Client: How does a small protein grip exposed strands, where greasy side chains and backbone hydrogen-bonding groups lie beside acidic loops? That is my site on 3-aminobutyryl-CoA ammonia lyase.

Target sequence: MIRVRMSAHDAHYGGSLVDGARILGLFGDVATELLIRRDGDEGLFVAYDLVEFKAPVYAGDYIEARGRITKTGATSRTMEFEAHKVIAARTDLSPSAADVLAEPLLVVRARGTCVTPAENQRRGDARHRDLTKPQGNPAAVSEP

Starting minibinder: GLSRREINEANLRVVSLLVRPGYEDSPELEDEVIALARALRDSYPNWKEYVELMLSASAFGVPPERKERIRARVEKLAQ

Here is the predicted structure of the unmutated complex.
């Protein structure tokens, strides 16, 4: 999960409105973390097969981006992403007004595919890393 | 090859164009896809498969003739 406050720099298009690509950038970072945790590698974000812009995002909003792996192949990782607005700027009330939302508002939903090439896959849980094994000779089972 | 950060930035540039109104007429889209394909070629043996996954994805909604033009340019990179 990544929480970010949208800045005025993020919103130079159309006044205070934040470009949807900014949120998709957050999903890319979430995906990279998921791949590191699963595969021990940053992997590669390949493509989206669904992108839904559900609500506008403005400068001063706080956005939480989340993701999860929903399908795993030998090298492919299908992921689902959601971005929620948790704090809304209220510049309609005053220049500095903002509200903590009673319920997070879904602003973007997406589904995409990442890959970790088989030669790059590792057993990535650092707390369980076996330091007694020689480097470059993994006995680890590869997933077909 | 390019760093994974550079590849991720190239991917985000392509996606940014795909979510803009009128992207199907943008000459920038082909150039950005080719830049991404070149970065993938330099970093991954299976790079053509990854480019084809992107072109075939539902969110890559350009007309078929544009996809074929991109594929032709990708084939030149493979040679």

Consultant: It has to cover nonpolar surface without stranding polar groups. The structures and binding effects I describe are a model's plausible guesses, not measurements.

Client: What does L12→Y + V15→L do to the binder?

Consultant: It brings a large predicted loss, with no reliable pose. In the binder's first helix, L12 rests against target G25, and V15 against target L24 and Y48. Larger side chains may crowd this patch.

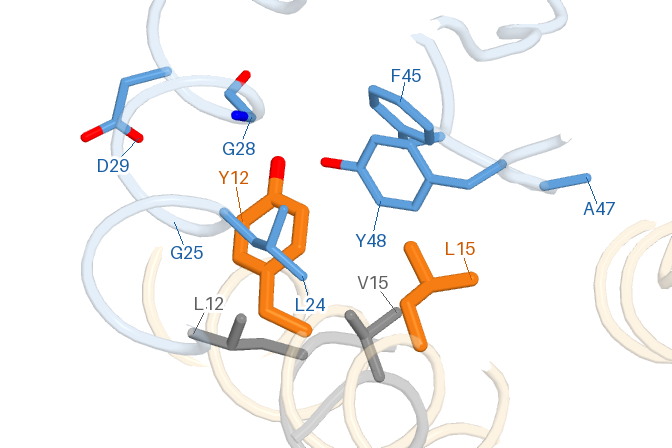
L12→Y + V15→L near target L24, G25 and Y48, with old side chains gray, new ones orange and target residues blue. The close-ups each come from a single predicted structure, whose polar contacts are dashed; the description keeps to bonds found in a majority of the models.

Client: And V15→L + L40→F?

Consultant: This design also underperforms badly in silico and cannot be placed confidently. Originally, L40 in the second helix touches target L44. The recurrence of V15→L makes it suspect, though it never appears alone.

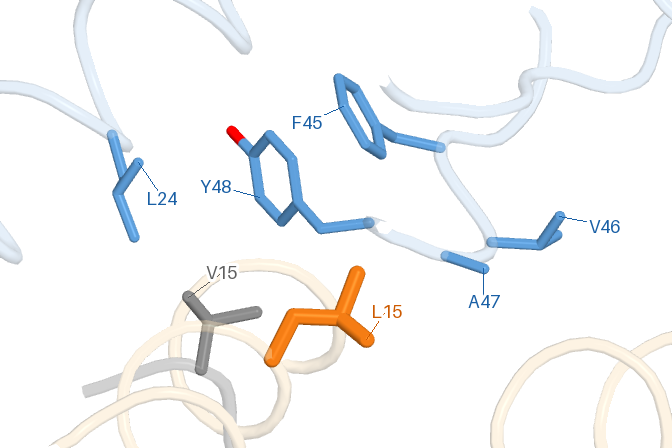
V15→L beside target L24 and Y48.

Client: What about R4→Y + N11→H, in the first helix?

Consultant: They are expected to enhance affinity, and this becomes the running best. Y4 trades a salt bridge with target D41 for hydrogen bonds to target D41 and N120, and lies along that acidic loop. N11 bonded to the target's F45 backbone; H11 bonds to that of V46 and covers F45, V46 and Y48. The rings probably help by burying more surface.

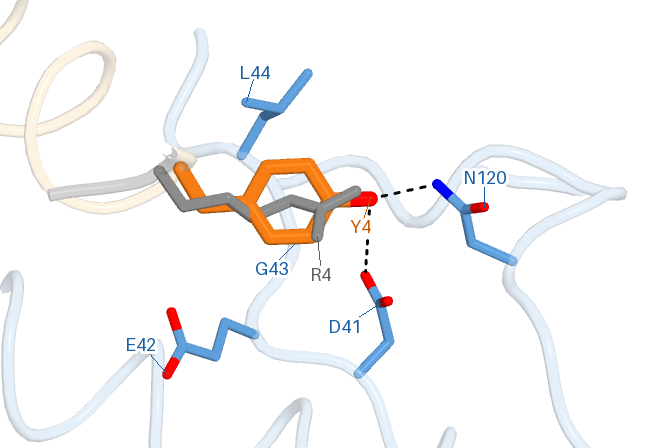
R4→Y near target D41, E42, G43 and N120.

Client: From there, L12→G + Y44→P?

Consultant: Predicted affinity drops sharply, and no dependable pose emerges. Glycine removes the side chain covering target L24 and G25, while proline replaces a loop aromatic lying against target L44 and P117. Either could also disturb the binder's fold.

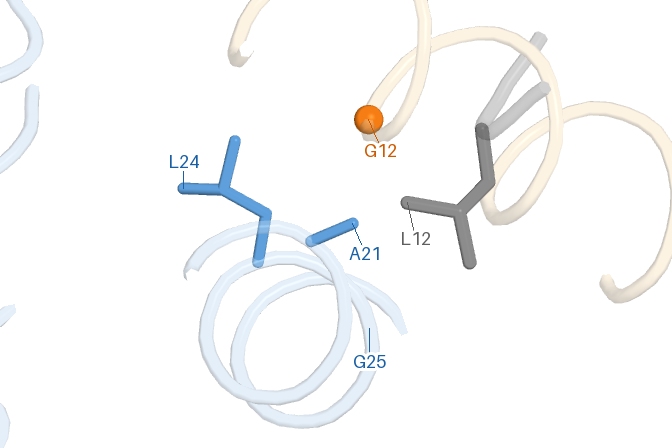
L12→G near target A21, L24 and G25.

Client: How does Y4→S + H11→D fare?

Consultant: It underperforms in silico. S4 only grazes target E42, losing the tyrosine's hydrogen bonds. D11 bonds to the target's F45 backbone but no longer reaches V46 or Y48. Reduced coverage may outweigh new contacts elsewhere.

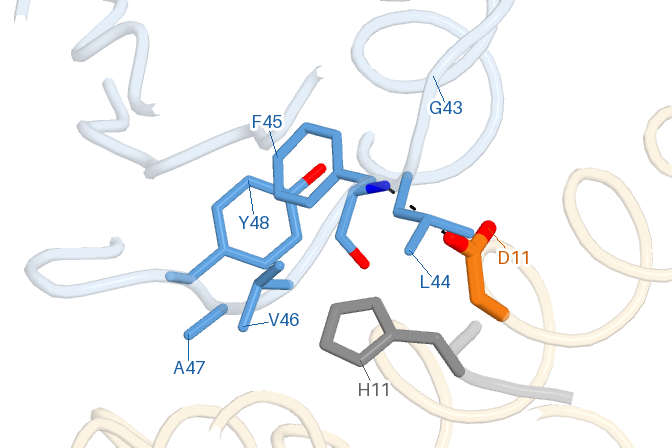
H11→D along target L44 to Y48.

Client: And V19→G + R20→P?

Consultant: The predicted loss is large, with the pose left uncertain. Binder V19 ends the first helix against target F53, and binder R20 forms a salt bridge with target D19. Neither replacement can do those jobs.

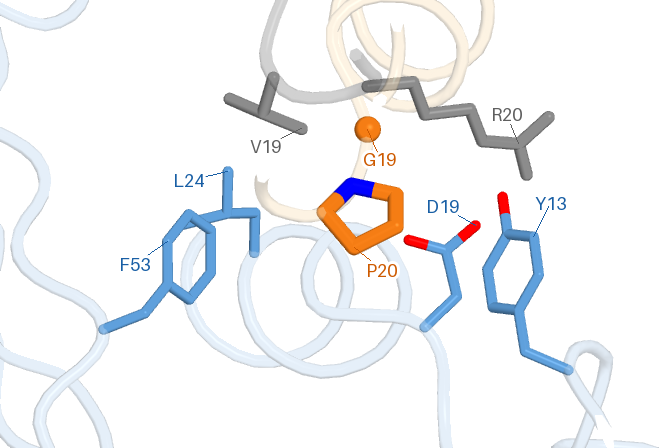
V19→G + R20→P near target D19 and F53.

Client: What happens with H11→F + L12→M?

Consultant: A predicted gain makes this the running best. F11 gives up histidine's backbone hydrogen bond but spans target F45 through Y48, now including A47. M12 keeps leucine's partners, target L24 and G25. A nonpolar ring and a flexible neighbor plausibly fit better, though they share the credit.

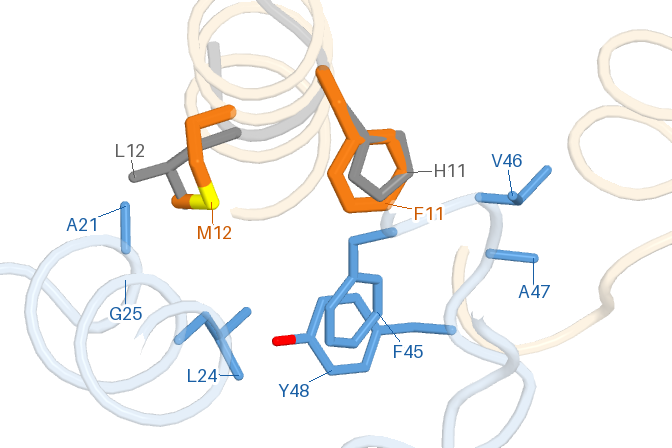
H11→F + L12→M near target L24, G25 and F45 to Y48.

Client: Suppose we add M12→W + Y44→T.

Consultant: That is expected to reduce affinity greatly. W12 reaches further, to target G28 and Y48, but T44 leaves target L44 and only skims P117. The indole may fit awkwardly, or the missing tyrosine may dominate.

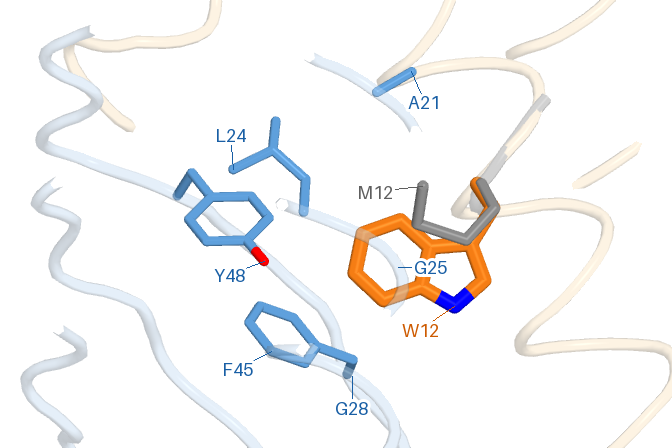
M12→W near target L24, G25, G28 and Y48.

Client: V15→I + A59→I?

Consultant: The pair underperforms the running best in silico. I15 retains valine's contacts with target L24 and Y48. Loop residue A59 nestles against target Y48, D49 and L50, whereas I59 keeps only Y48, suggesting that bulk holds the loop away.

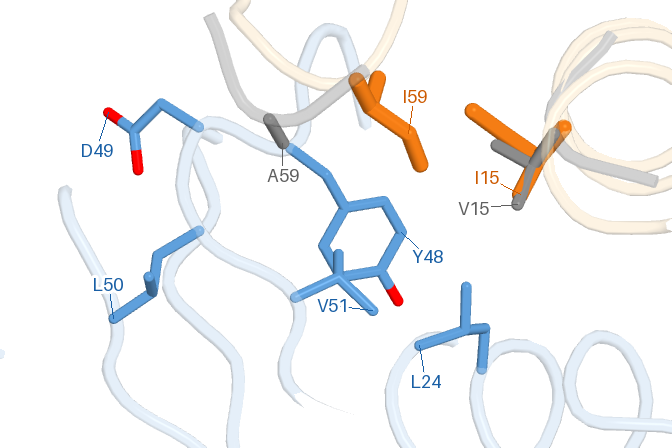
V15→I + A59→I near target L24 and Y48 to V51.

Client: How about R5→K + A59→E?

Consultant: A steep predicted loss follows. Position 5 goes from brushing target E42 to having no steady partner. E59 hardly reaches target Y48 and D49, perhaps because it is both larger and repelled by the aspartate.

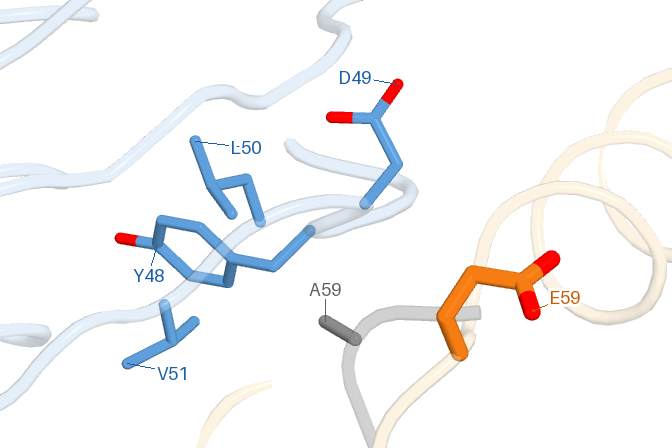
A59→E beside target Y48 to V51.

Client: And S16→I + S58→N?

Consultant: Predicted affinity is essentially unchanged, so neither is kept. Before and after, position 16 only grazes target A21, and position 58 target Y48 and D49. Both seem peripheral.

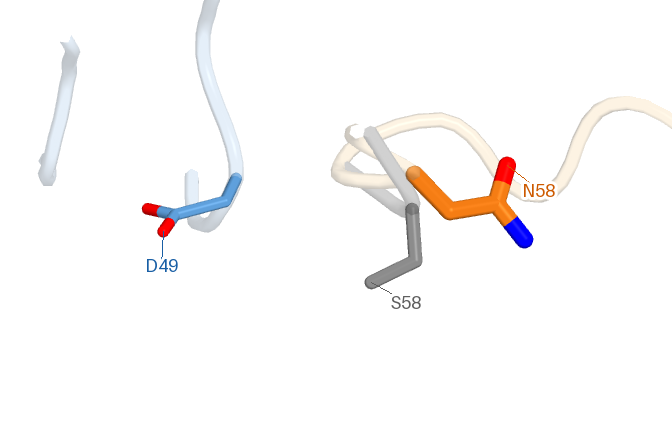
S58→N beside target D49.

Client: What of L53→V + F60→I?

Consultant: They are expected to reduce affinity. L53, in the third helix, meets target V46 and T113, which the shorter valine largely gives up. I60 loses the loop phenylalanine's contact with target V51. Both replacements seem to lack reach.

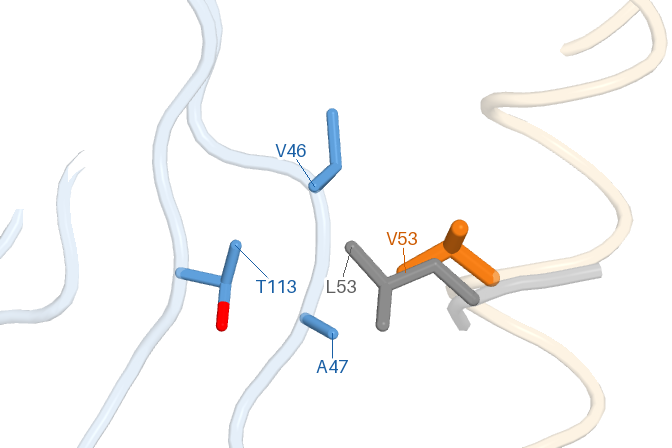
L53→V near target V46, A47 and T113.

Client: L40→E + L53→I?

Consultant: This design underperforms severely in silico, without a trustworthy pose. Binder L40 only brushes target L44 by now, so its glutamate replacement may chiefly upset the binder's core. Isoleucine also changes the shape facing target V46 and T113.

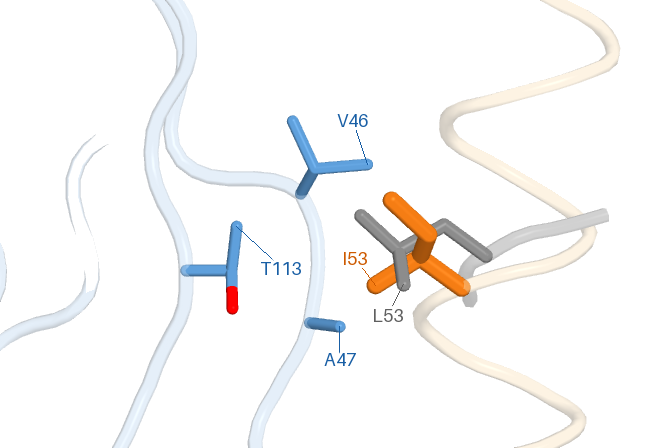
L53→I overlaid on the earlier pose, near target V46, A47 and T113.

Client: What does V62→I + K76→A do?

Consultant: It outperforms in silico and becomes the running best. Neither loop position 62 nor position 76 in the fourth helix steadily touches the target, before or after, so their contacts offer no explanation. Elsewhere, binder Y4 shifts from target D41 and E42 toward P117, while binder R5 engages target E42 and binder N8 meets target L44.

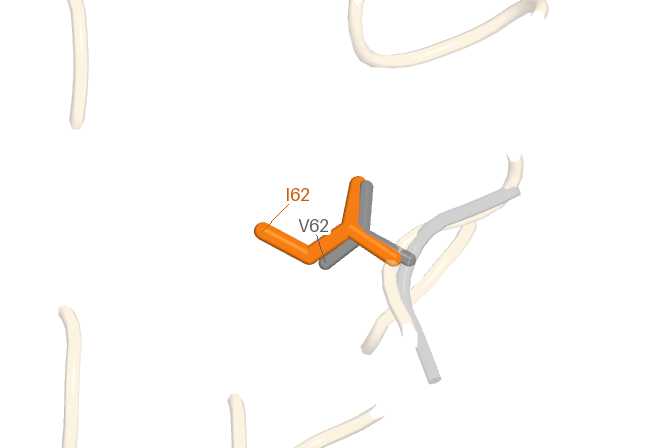
V62→I, with no target residue close enough to draw.

Client: Then F11→Y + F60→H?

Consultant: That gives a large predicted loss. Both new residues hydrogen-bond to the target's Y48 backbone, and Y11 keeps phenylalanine's contacts. However, H60 leaves target V51 for A47, and binder Y50 and A59 lose their bonds to the target's F45 and Y48 backbones. The new bonds may simply displace better ones.

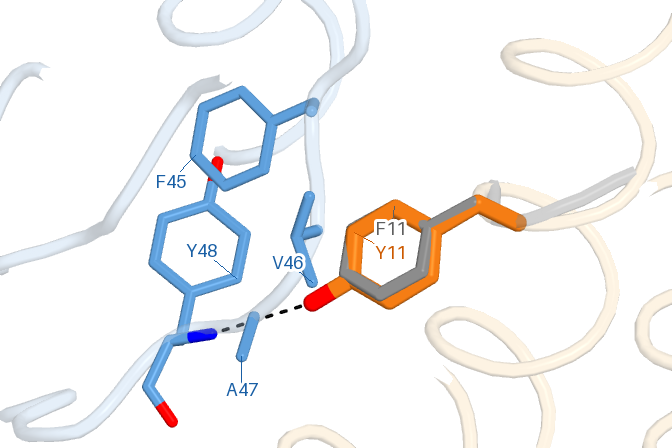
F11→Y beside target F45 to Y48, with the old binder overlaid on the new pose.

Client: And N8→Q + M12→L?

Consultant: Expected affinity falls a long way. N8, in the first helix, bonds to the target backbone at G43 and F45; the longer Q8 keeps only F45 and leaves target L44. L12 retains target G25 but loses L24. Leucine served in earlier designs, so glutamine's length may matter here.

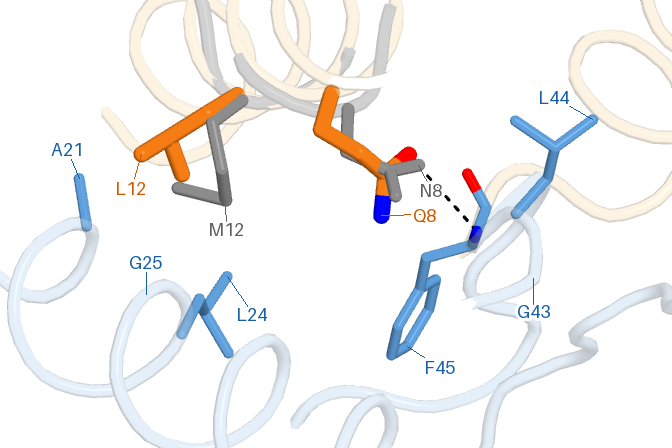
N8→Q + M12→L near target L24, G25 and G43 to F45.

Client: What about F11→H + Y50→L?

Consultant: It heavily underperforms in silico. H11 bonds to the target strand's backbone but covers only F45. Y50, in the third helix, lies over target L44 to V46 and bonds to the F45 backbone, whereas leucine makes only glancing contact. Since H11 belonged to an earlier running best, I suspect the missing tyrosine contributes.

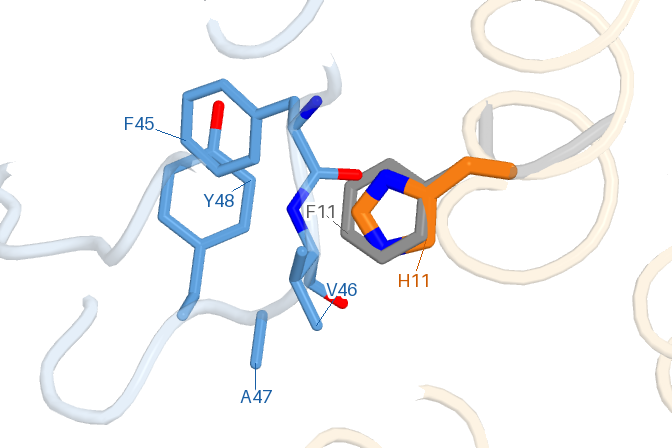
F11→H along target F45 to Y48.

Client: Y4→K + F11→K?

Consultant: These are expected to reduce affinity substantially. K4 meets target E42 and bonds to the G43 backbone, but abandons target L44, P117 and N120. K11 scarcely reaches the strand that phenylalanine covered. Positive charge seems a poor substitute for the rings, even near acidic residues.

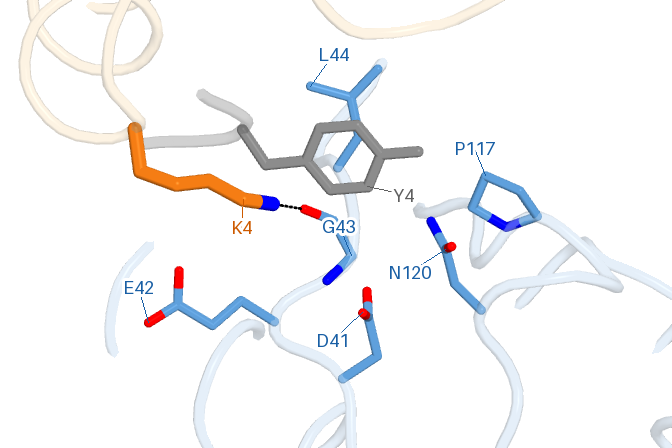
Y4→K near target D41 to L44, P117 and N120.

Client: And L53→I + A59→D?

Consultant: The predicted loss is large. I53 keeps target V46 and adds T113, but D59 loses all of alanine's contacts with target Y48 to V51, including the backbone hydrogen bond. A carboxylate beside target D49 is the likelier cause.

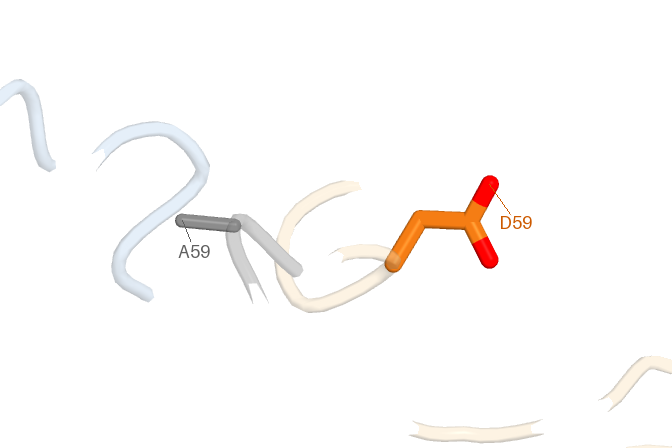
A59→D, with the old binder overlaid on the new pose and no target residue close enough to draw.

Client: Which design is best overall?

Consultant: The one carrying R4→Y + N11→F + L12→M + V62→I + K76→A. It far outperforms the start in silico, with a confidently modelled interface.

Final sequence: GLSYREINEAFMRVVSLLVRPGYEDSPELEDEVIALARALRDSYPNWKEYVELMLSASAFGIPPERKERIRARVEALAQ

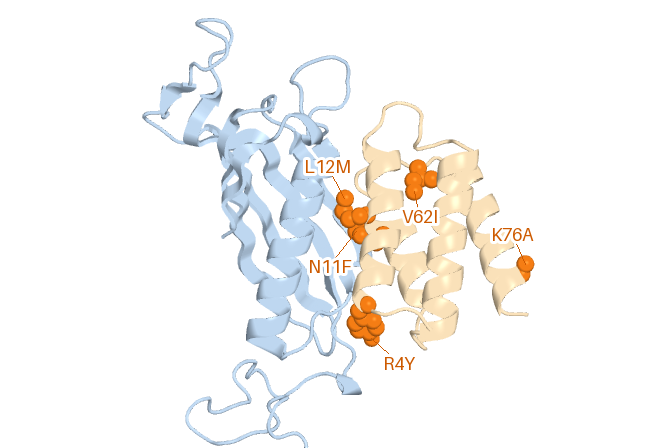
The final complex, with the target pale blue, the binder pale orange and side chains changed from the start as orange spheres.

Client: So what does this target want?

Consultant: The predictions favor nonpolar coverage of the target's L44 to V51 strand, with well-placed backbone hydrogen bonds. On the binder, that means phenylalanine at 11 over the strand, N8 and Y50 bonding to its edge, and a small alanine at 59 pairing backbone to backbone with target Y48. Binder Y4 and Y44 cover target L44 and P117, with Y4 also bonding to target N120 and R5 pairing with target E42. Flexible M12 and compact V15 suit target L24, while binder V19, L53 and F60 supply nonpolar contact with target F53, V46 and V51, respectively.

They disfavor bulk or negative charge at binder position 59, charge at 11, glycine or large rings at 12, leucine at 15, and removing the interface tyrosines. Because the mutations come in pairs, each single-position preference remains an inference.